Scientist: The target is a DJ-1/PfpI domain-containing protein from the Fusarium oxysporum species complex: MAFIHVGILVYDYQAIDVVGPVDLLHSANAGFLEVSKVFGPIDNDAISHAPNFIFHHVGITKDPIHLFTSAITLTPTTTVDECPELDIILLGGPNPVGFVLHPKYLDIIRRHINAGKLLFTTCTGSAVLASTGLLDGKNATINHAEYKWAKETYPAVN

The starting antibody Fv, numbered sequentially along each chain, is: VH: EVQLVESGGGLVKPGGSLRLSCAASGFSFSSYGMNWVRQAPGKGLEWVSYINKRGNLIYYADTVKGRFTISRDNAKNSLYLQMNSLRAEDTAVYYCARGQRQLAVWGQGTTVTVSS VL: DIVMTQSPDSLAVSLGERATINCKSSQSLSLFNKDDNRLTWFQQKPGQPPKLLIYWASDRASGVPDRFSGSGSGTDFTLTISSLQAEDVAVYYCQNDDEENYTFGQGTKLEIK

Computed backbone of the complex, before any changes:
């Protein structure tokens, strides 16, 4: 069964923007469903159709990063230079004022978009990505609260 | 131990065909993009082709487009290069290399000689 | 295609002395007009495959000794070996890492004087 590689680019994002979605995806994994049987019966058909997500917390280095919120420090599990080819990239929402993505993150995102792969953003992550110009002329999905603002601010993004 | 082992090189006449293989071990082959890079005798390195982990994104150097076909079989941990319409200038050592950006892992190479 | 030109074609340096190899690209290798240059250096010893030395113009690959350093930006790049060792005898290649096509410089042969 093929694994789905999910990469989270680690920078000073709001903790809930990443921890929430990642933990939800992890809870759907086949291995987690097997462990959860200790709390009650789980349908074996659900386990057989469950995904196999592998999560990579991708840093520039493996040095710990202080997140934007909640006094959380996260240690990356891999780096941009060492990680396998990702299927999904997740971008959390940083403080949008003055935040600029590291060039190595921009490069891996650019290659990911050019390969037609899934990129998810939460909160202000979509606005940061749009400001880079990497989405110009491409279709992108953002949350409803930001949609009109994004269209007016970055008209080259479809 | 991470290893890439090329095979299938040999002597072939101009206009002929040859298929190179690269066997991968010690890592999850299906998780990485792969490359072919060649080096003519006494010459520098020339990138030949790239294939991503699924095989749905492929690039070729202009010098080989239309004549060479890169492919992979993830079930067999193998990378292939089908070389058709071979020319004398295709004579080289052919390396497989792992990476979608940095070429950090290389095989030892296999030699292709195109000569009458 | 981006043309990569190295200088000199060959270089002889005494043990313990500094060796300097230059690489020039026909177009800027900066992605976003910042310190983000897609320039890679390889070392190739006789009879061996190439070995990654430096990437992003200045980042050393794992296991590469501190005597190797990369510098430069835009179109002009330099590989420096601060104190030449006997095992550093090799051909050195610069490479651009453009998204759809990689091109190598012609190589610089480094020998002991």
């Amino acid at each position: 069964m093929a694994f789905i590689h999910v990469g989270i680019l680690v920078y000073d994002y709001q903790a809930i923007d990443v921890v929430g979605p990642v933990d939800l995806l992890h809870s759907a994994n086949a291995g987690f469903l097997e462990v959860s049987k200790v709390f009650g019966p789980i349908d074996n058909d659900a386990i057989s159709h469950a995904p196999n997500f592998i999560f990579h917390h991708v840093g520039i280095t493996k040095d710990p990063i202080h997140l934007f919120t909640s006094a959380i420090t996260l240690t990356p599990t891999t780096t941009v230079d060492e990680c396998p080819e990702l299927d999904i990239i997740l971008l959390g929402g940083p403080n949008p004022v003055g935040f600029v993505l590291h060039p190595k993150y921009l490069d891996i995102i650019r290659r990911h978009i050019n390969a037609g792969k899934l990129l998810f953003t939460t909160c202000t992550g979509s606005a940061v990505l749009a400001s880079t110009g990497l989405l110009d002329g491409k279709n992108a999905t953002i949350n409803h609260a930001e949609y009109k603002w994004a269209k007016e601010t970055y008209p080259a993004v479809n | 131990e991470v290893q890439l082992v090329e095979s299938g090189g040999g002597l072939v006449k101009p206009g002929g065909s040859l298929r190179l293989s690269c066997a991968a071990s010690g890592f999850s082959f299906s998780s990485y993009g792969m490359n072919w890079v060649r080096q003519a005798p006494g010459k520098g390195l020339e990138w030949v082709s790239y294939i991503n982990k699924r095989g749905n994104l492929i690039y070729y150097a202009d010098t080989v487009k239309g004549r060479f076909t890169i492919s992979r079989d993830n079930a067999k941990n193998s990378l292939y290069l089908q070389m058709n319409s071979l020319r004398a200038e295709d004579t080289a050592v052919y390396y497989c290399a792992r990476g979608q950006r940095q070429l950090a892992v290389w095989g030892q190479g296999t030699t292709v000689t195109v000569s009458s | 295609d981006i043309v990569m030109t190295q200088s000199p074609d060959s270089l002889a340096v005494s043990l313990g002395e500094r060796a300097t190899i230059n690489c020039k690209s026909s177009q800027s290798l900066s992605l976003f007009n910042k310190d983000d240059n897609r320039l890679t250096w390889f070392q190739q010893k006789p009879g061996q495959p190439p070995k990654l030395l430096i990437y992003w113009a200045s980042d050393r690959a794992s296991g590469v000794p501190d005597r190797f350093s990369g510098s430069g930006s835009g179109t002009d790049f330099t590989l420096t070996i601060s104190s030449l060792q006997a095992e550093d005898v090799a051909v050195y290649y610069c490479q651009n890492d453009d998204e759809e096509n990689y091109t190598f410089g012609q190589g610089t042969k480094l020998e002991i004087k």

All structures and outcomes here are computed predictions, not measurements.

What does Y to W at light position 55, in the framework, do?

Colleague: It scores above the starting design and becomes the current lead. Tyrosine packs against target D81 and hydrogen-bonds to it, while tryptophan keeps only the packing. Light E99 also loses its bonds to target R110 and N114. The larger ring may fit this surface better, but the contacts don't explain the gain.

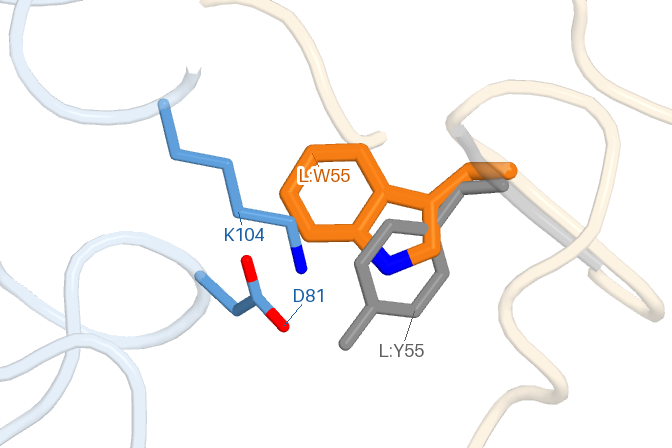
Y to W at light position 55 is shown with the old side chain gray, the new one orange, and target D81 and K104 blue. Each close-up shows one of several predicted models, with close polar atoms joined by dashes; only those that persist from model to model count as bonds in the text.

Scientist: And F to I at light position 32, in CDR-L1?

Colleague: That is expected to reduce affinity, so phenylalanine stays. Its ring lies against target L106, R110 and L134, whereas isoleucine reaches only L106. The smaller, branched side chain probably covers too little of this patch.

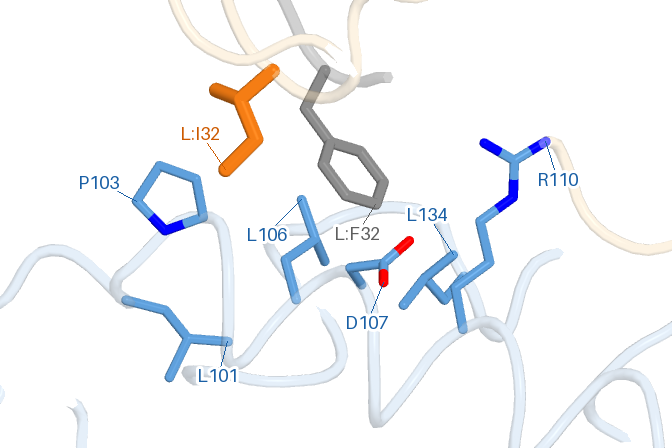
F to I at light position 32 appears with target L106, R110 and L134.

Scientist: What about three heavy CDR-H2 mutations: N to R at position 52, K to R at 53 and L to Y at 57?

Colleague: The mutant scores far below the current lead. Heavy K53 normally hydrogen-bonds with target E85 and forms a salt bridge with D87, while heavy N52 and L57 only graze the target. The mutant can't be placed reliably, so its contacts are unknown and no single mutation takes the blame.

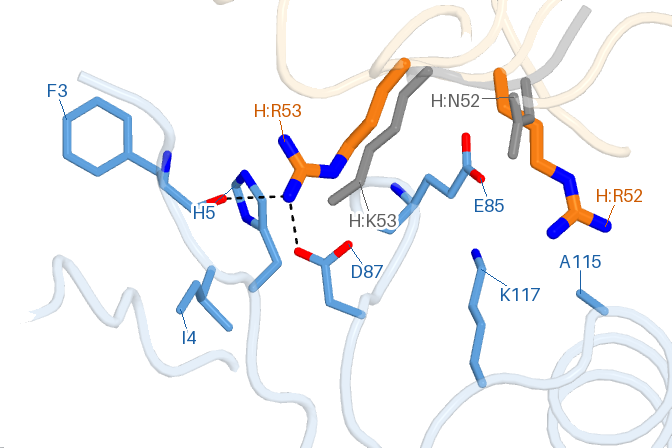
N to R at heavy position 52 and K to R at 53 are drawn with target E85, D87 and A115.

Scientist: In the same loop, how does R to Y at heavy position 54 fare?

Colleague: It is expected to reduce affinity sharply. Arginine's salt bridge with target D87 gives way to a hydrogen bond and packing, and light F32 loses contact with target R110. Since tyrosine still reaches D87, the positive charge seems to be what matters.

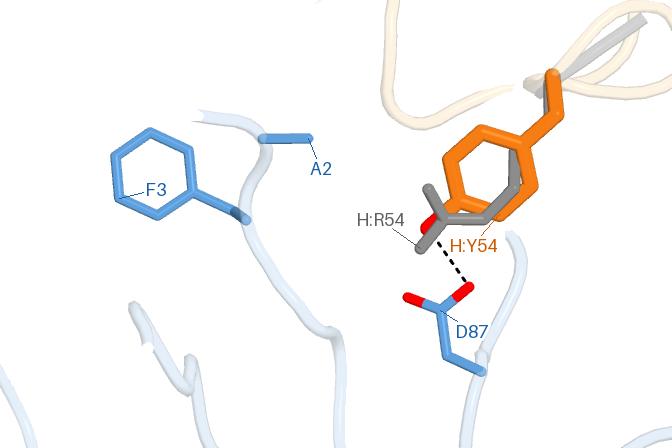
R to Y at heavy position 54 is shown with target A2, F3 and D87.

Scientist: What comes of D to E at light position 98, in CDR-L3?

Colleague: It scores about level with the current lead and isn't kept. Aspartate hardly reaches target R110, while the longer glutamate forms salt bridges with R110 and R111. However, heavy R101 loses packing against target D107, as does light F32 against target R110, which may cancel the benefit.

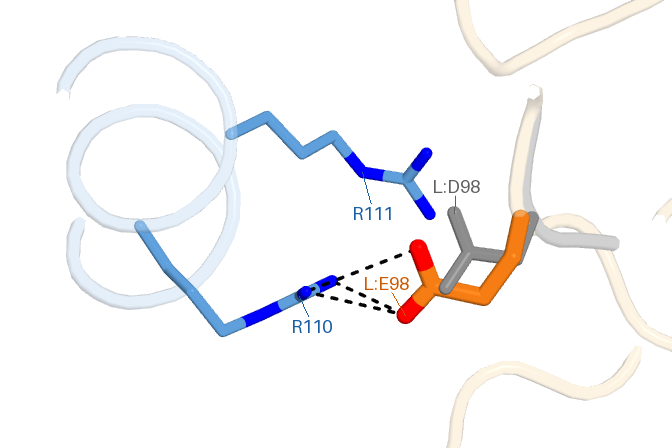
D to E at light position 98 appears with target R110 and R111.

Scientist: And Q to Y at heavy position 100, in CDR-H3?

Colleague: That scores far below the current lead. Glutamine rests against target E85, and with tyrosine there is no dependable model of the complex. The rigid ring may be too bulky here, though that is only an inference.

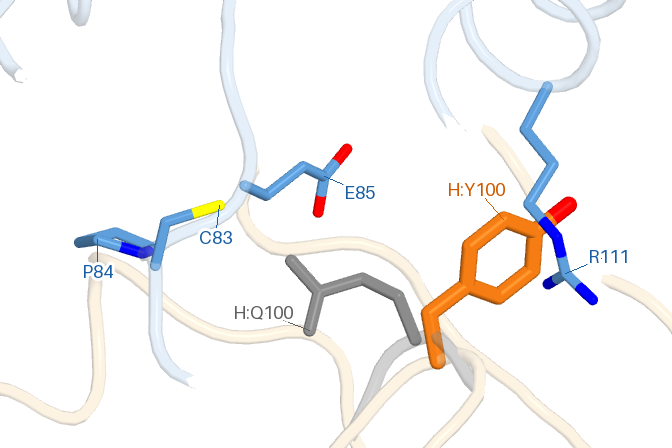
Q to Y at heavy position 100 is drawn with target C83, P84, E85 and R111.

Scientist: Suppose the heavy chain takes S to A at position 31 and Y to W at 32, in CDR-H1, plus Q to L at 102, in CDR-H3?

Colleague: Together they are expected to enhance affinity, and all three enter the current lead. Heavy A31 trades a hydrogen bond to target H5 for packing and keeps its backbone bond with E85. Heavy W32 spreads from target P84 onto E82 and C83, and heavy L102 sits against target D81, which glutamine only brushed. Heavy Q100 also gains hydrogen bonds to the target backbone. Broader packing plausibly helps, but this mutant can't apportion the credit.

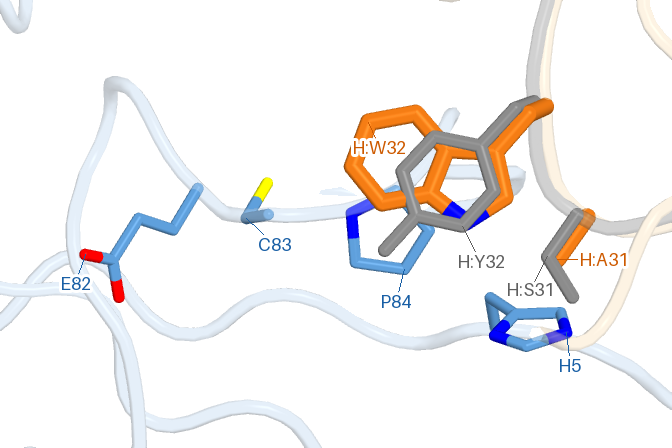
S to A at heavy position 31 and Y to W at 32 are shown with target H5, E82, C83 and P84.

Scientist: How about N to H at heavy position 52, in CDR-H2?

Colleague: It scores below the current lead. Asparagine scarcely meets target E85, whereas histidine packs against it and adds a hydrogen bond. Light E99 gains contacts with target R111 and N114 too. These added contacts leave the decline unexplained.

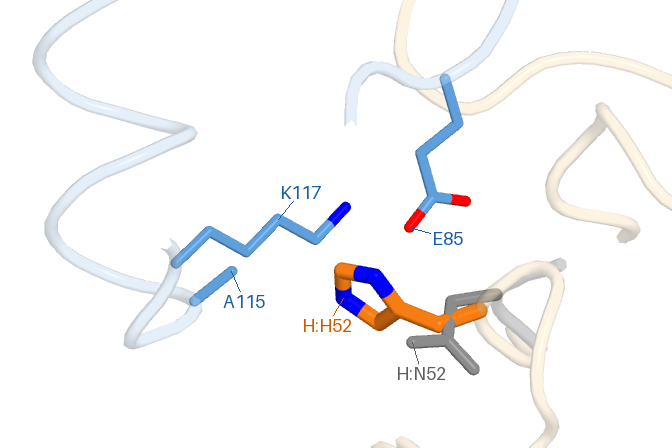
N to H at heavy position 52 appears with target E85, A115 and K117.

Scientist: What does R to L at light position 38, in CDR-L1, do?

Colleague: It is expected to enhance affinity and joins the current lead. Arginine puts a positive charge near target R110, while neutral leucine just skims D107, R110 and R111. Light D98 now forms a salt bridge with target R110 and light F32 meets target D107, although heavy W32 and Q100 each give up a contact. Relief of charge repulsion is the likely reason.

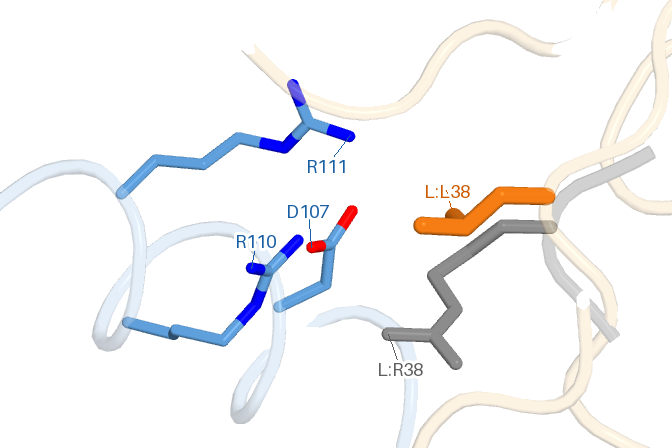
R to L at light position 38 is drawn with target D107, R110 and R111.

Scientist: What if K to F at heavy position 53 comes with W to Y at light position 55 and D to N at light position 59, in CDR-L2?

Colleague: That combination scores far below the current lead. Heavy F53 lies along target E85, L86 and D87 but lacks lysine's salt bridge to D87. Light N59 likewise loses the salt bridge to target K104. Light Y55 hydrogen-bonds to target D81 and K104 but packs less widely than tryptophan. Losing both charge pairs probably outweighs the new hydrogen bonds, though the effects can't be separated.

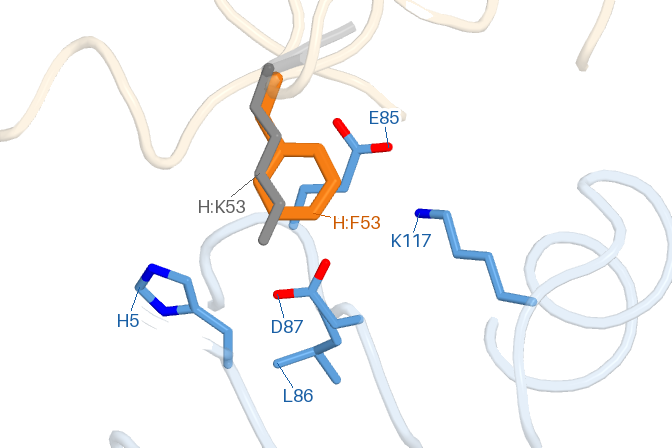
K to F at heavy position 53 is shown with target E85, L86 and D87.

Scientist: And W back to Y at heavy position 32, on its own?

Colleague: The reversal is expected to reduce affinity. Tyrosine keeps the contact with target P84 and hydrogen-bonds to the E82 backbone, but no longer covers C83. This isolates tryptophan as a useful part of the earlier triple mutation, probably through its broader ring.

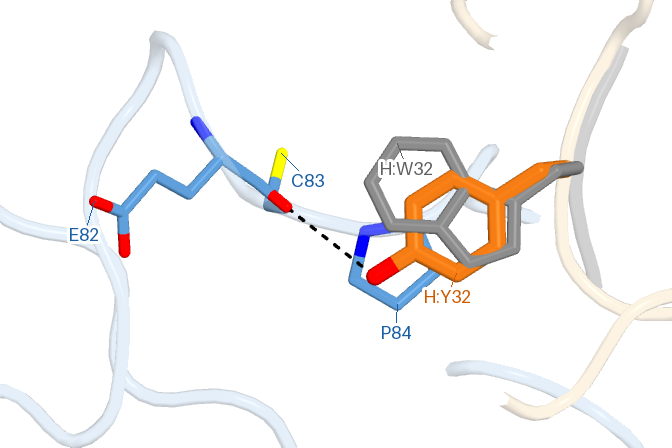
W to Y at heavy position 32 appears with target E82, C83 and P84.

Scientist: What about Y to F at heavy position 50, in CDR-H2, with L to D at light position 31, in CDR-L1, and D to Y at light position 59?

Colleague: This mutant scores far below the current lead, and its placement on the target is uncertain. Beforehand, heavy Y50 grazes target E85, light L31 rests on target D107 and R110, and light D59 pairs with target K104. Removing that pair or putting an acid beside D107 could hurt, but neither is tested alone.

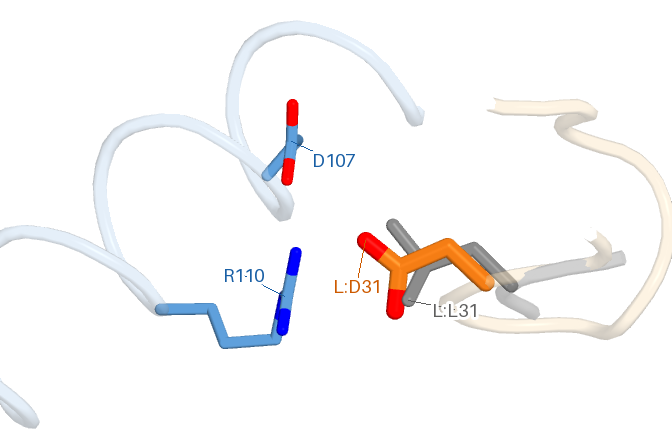
L to D at light position 31, overlaid on the earlier design's pose, is shown with target D107 and R110.

Scientist: How does D to H at light position 36, in CDR-L1, turn out?

Colleague: It scores below the current lead. Both side chains sit against target P103, but light F32 loses contact with target D107, and light W55 with target V80. The cost may therefore be indirect.

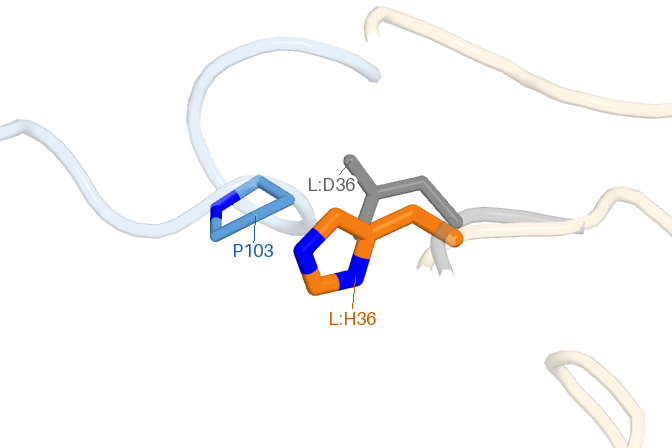
D to H at light position 36 is drawn with target P103.

Scientist: And Y to K at heavy position 50?

Colleague: Predicted affinity is about unchanged, so tyrosine stays. It only brushes target E85, and lysine finds no lasting partner. Elsewhere, light D97 gains a salt bridge with target R111 as light D98 loses its own with target R110, perhaps an even trade.

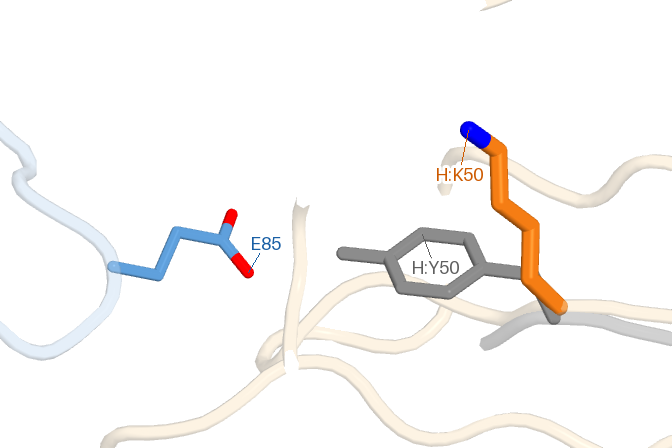
Y to K at heavy position 50 appears with target E85.

Scientist: What happens with L to E at heavy position 102, F to L at light position 32 and E to Q at light position 99, in CDR-L3?

Colleague: They are expected to reduce affinity greatly. Heavy E102 all but loses leucine's contact with target D81, possibly because the two acids repel. Light L32 keeps target L106 but gives up P103 and D107, and light Q99 retains little of the contact with target R111. Packing thins at all three sites, so none can be singled out.

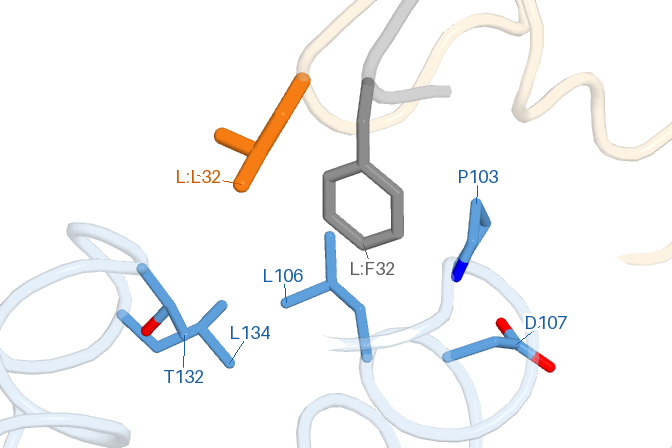
F to L at light position 32 is shown with target P103, L106 and D107.

Scientist: Which design is best overall?

Colleague: The current lead, which scores far above the start and has a confidently modelled interface. Its heavy chain carries S to A at position 31, Y to W at 32 and Q to L at 102, and its light chain R to L at 38 and Y to W at 55.

Its sequence is: VH: EVQLVESGGGLVKPGGSLRLSCAASGFSFSAWGMNWVRQAPGKGLEWVSYINKRGNLIYYADTVKGRFTISRDNAKNSLYLQMNSLRAEDTAVYYCARGQRLLAVWGQGTTVTVSS VL: DIVMTQSPDSLAVSLGERATINCKSSQSLSLFNKDDNLLTWFQQKPGQPPKLLIWWASDRASGVPDRFSGSGSGTDFTLTISSLQAEDVAVYYCQNDDEENYTFGQGTKLEIK

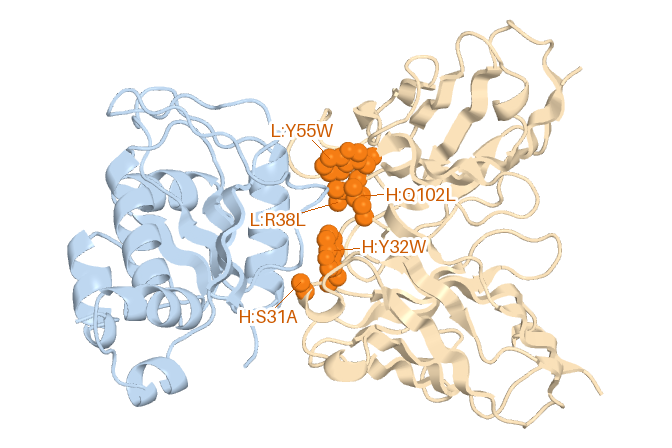
The whole final complex shows the target in pale blue, the binder in pale orange and the side chains that differ from the start as orange spheres.

Scientist: So what does this target want from a binder?

Colleague: Along the target's acidic stretch from D81 to D87, the predictions favor positive charge facing D87, from heavy R54 and probably heavy K53. They also favor broad rings, with heavy W32 on target C83 and P84, and light W55 on target V80, D81 and K104. Heavy position 100 prefers glutamine to tyrosine, while heavy A31 and L102 are supported only as part of a group.

Along the target's helix from P103 to R111, they favor aromatic packing from light F32 and neutral leucine over arginine at light position 38. Light L31, D36 and W56 add packing in the model, light D59 and D98 pair with target K104 and R110, and heavy R101 pairs with target D107.

The predictions argue against removing the charges facing target D87, shrinking the rings at heavy or light position 32, or placing histidine at heavy 52 or light 36. An extra hydrogen bond or salt bridge alone is no assurance of better predicted affinity.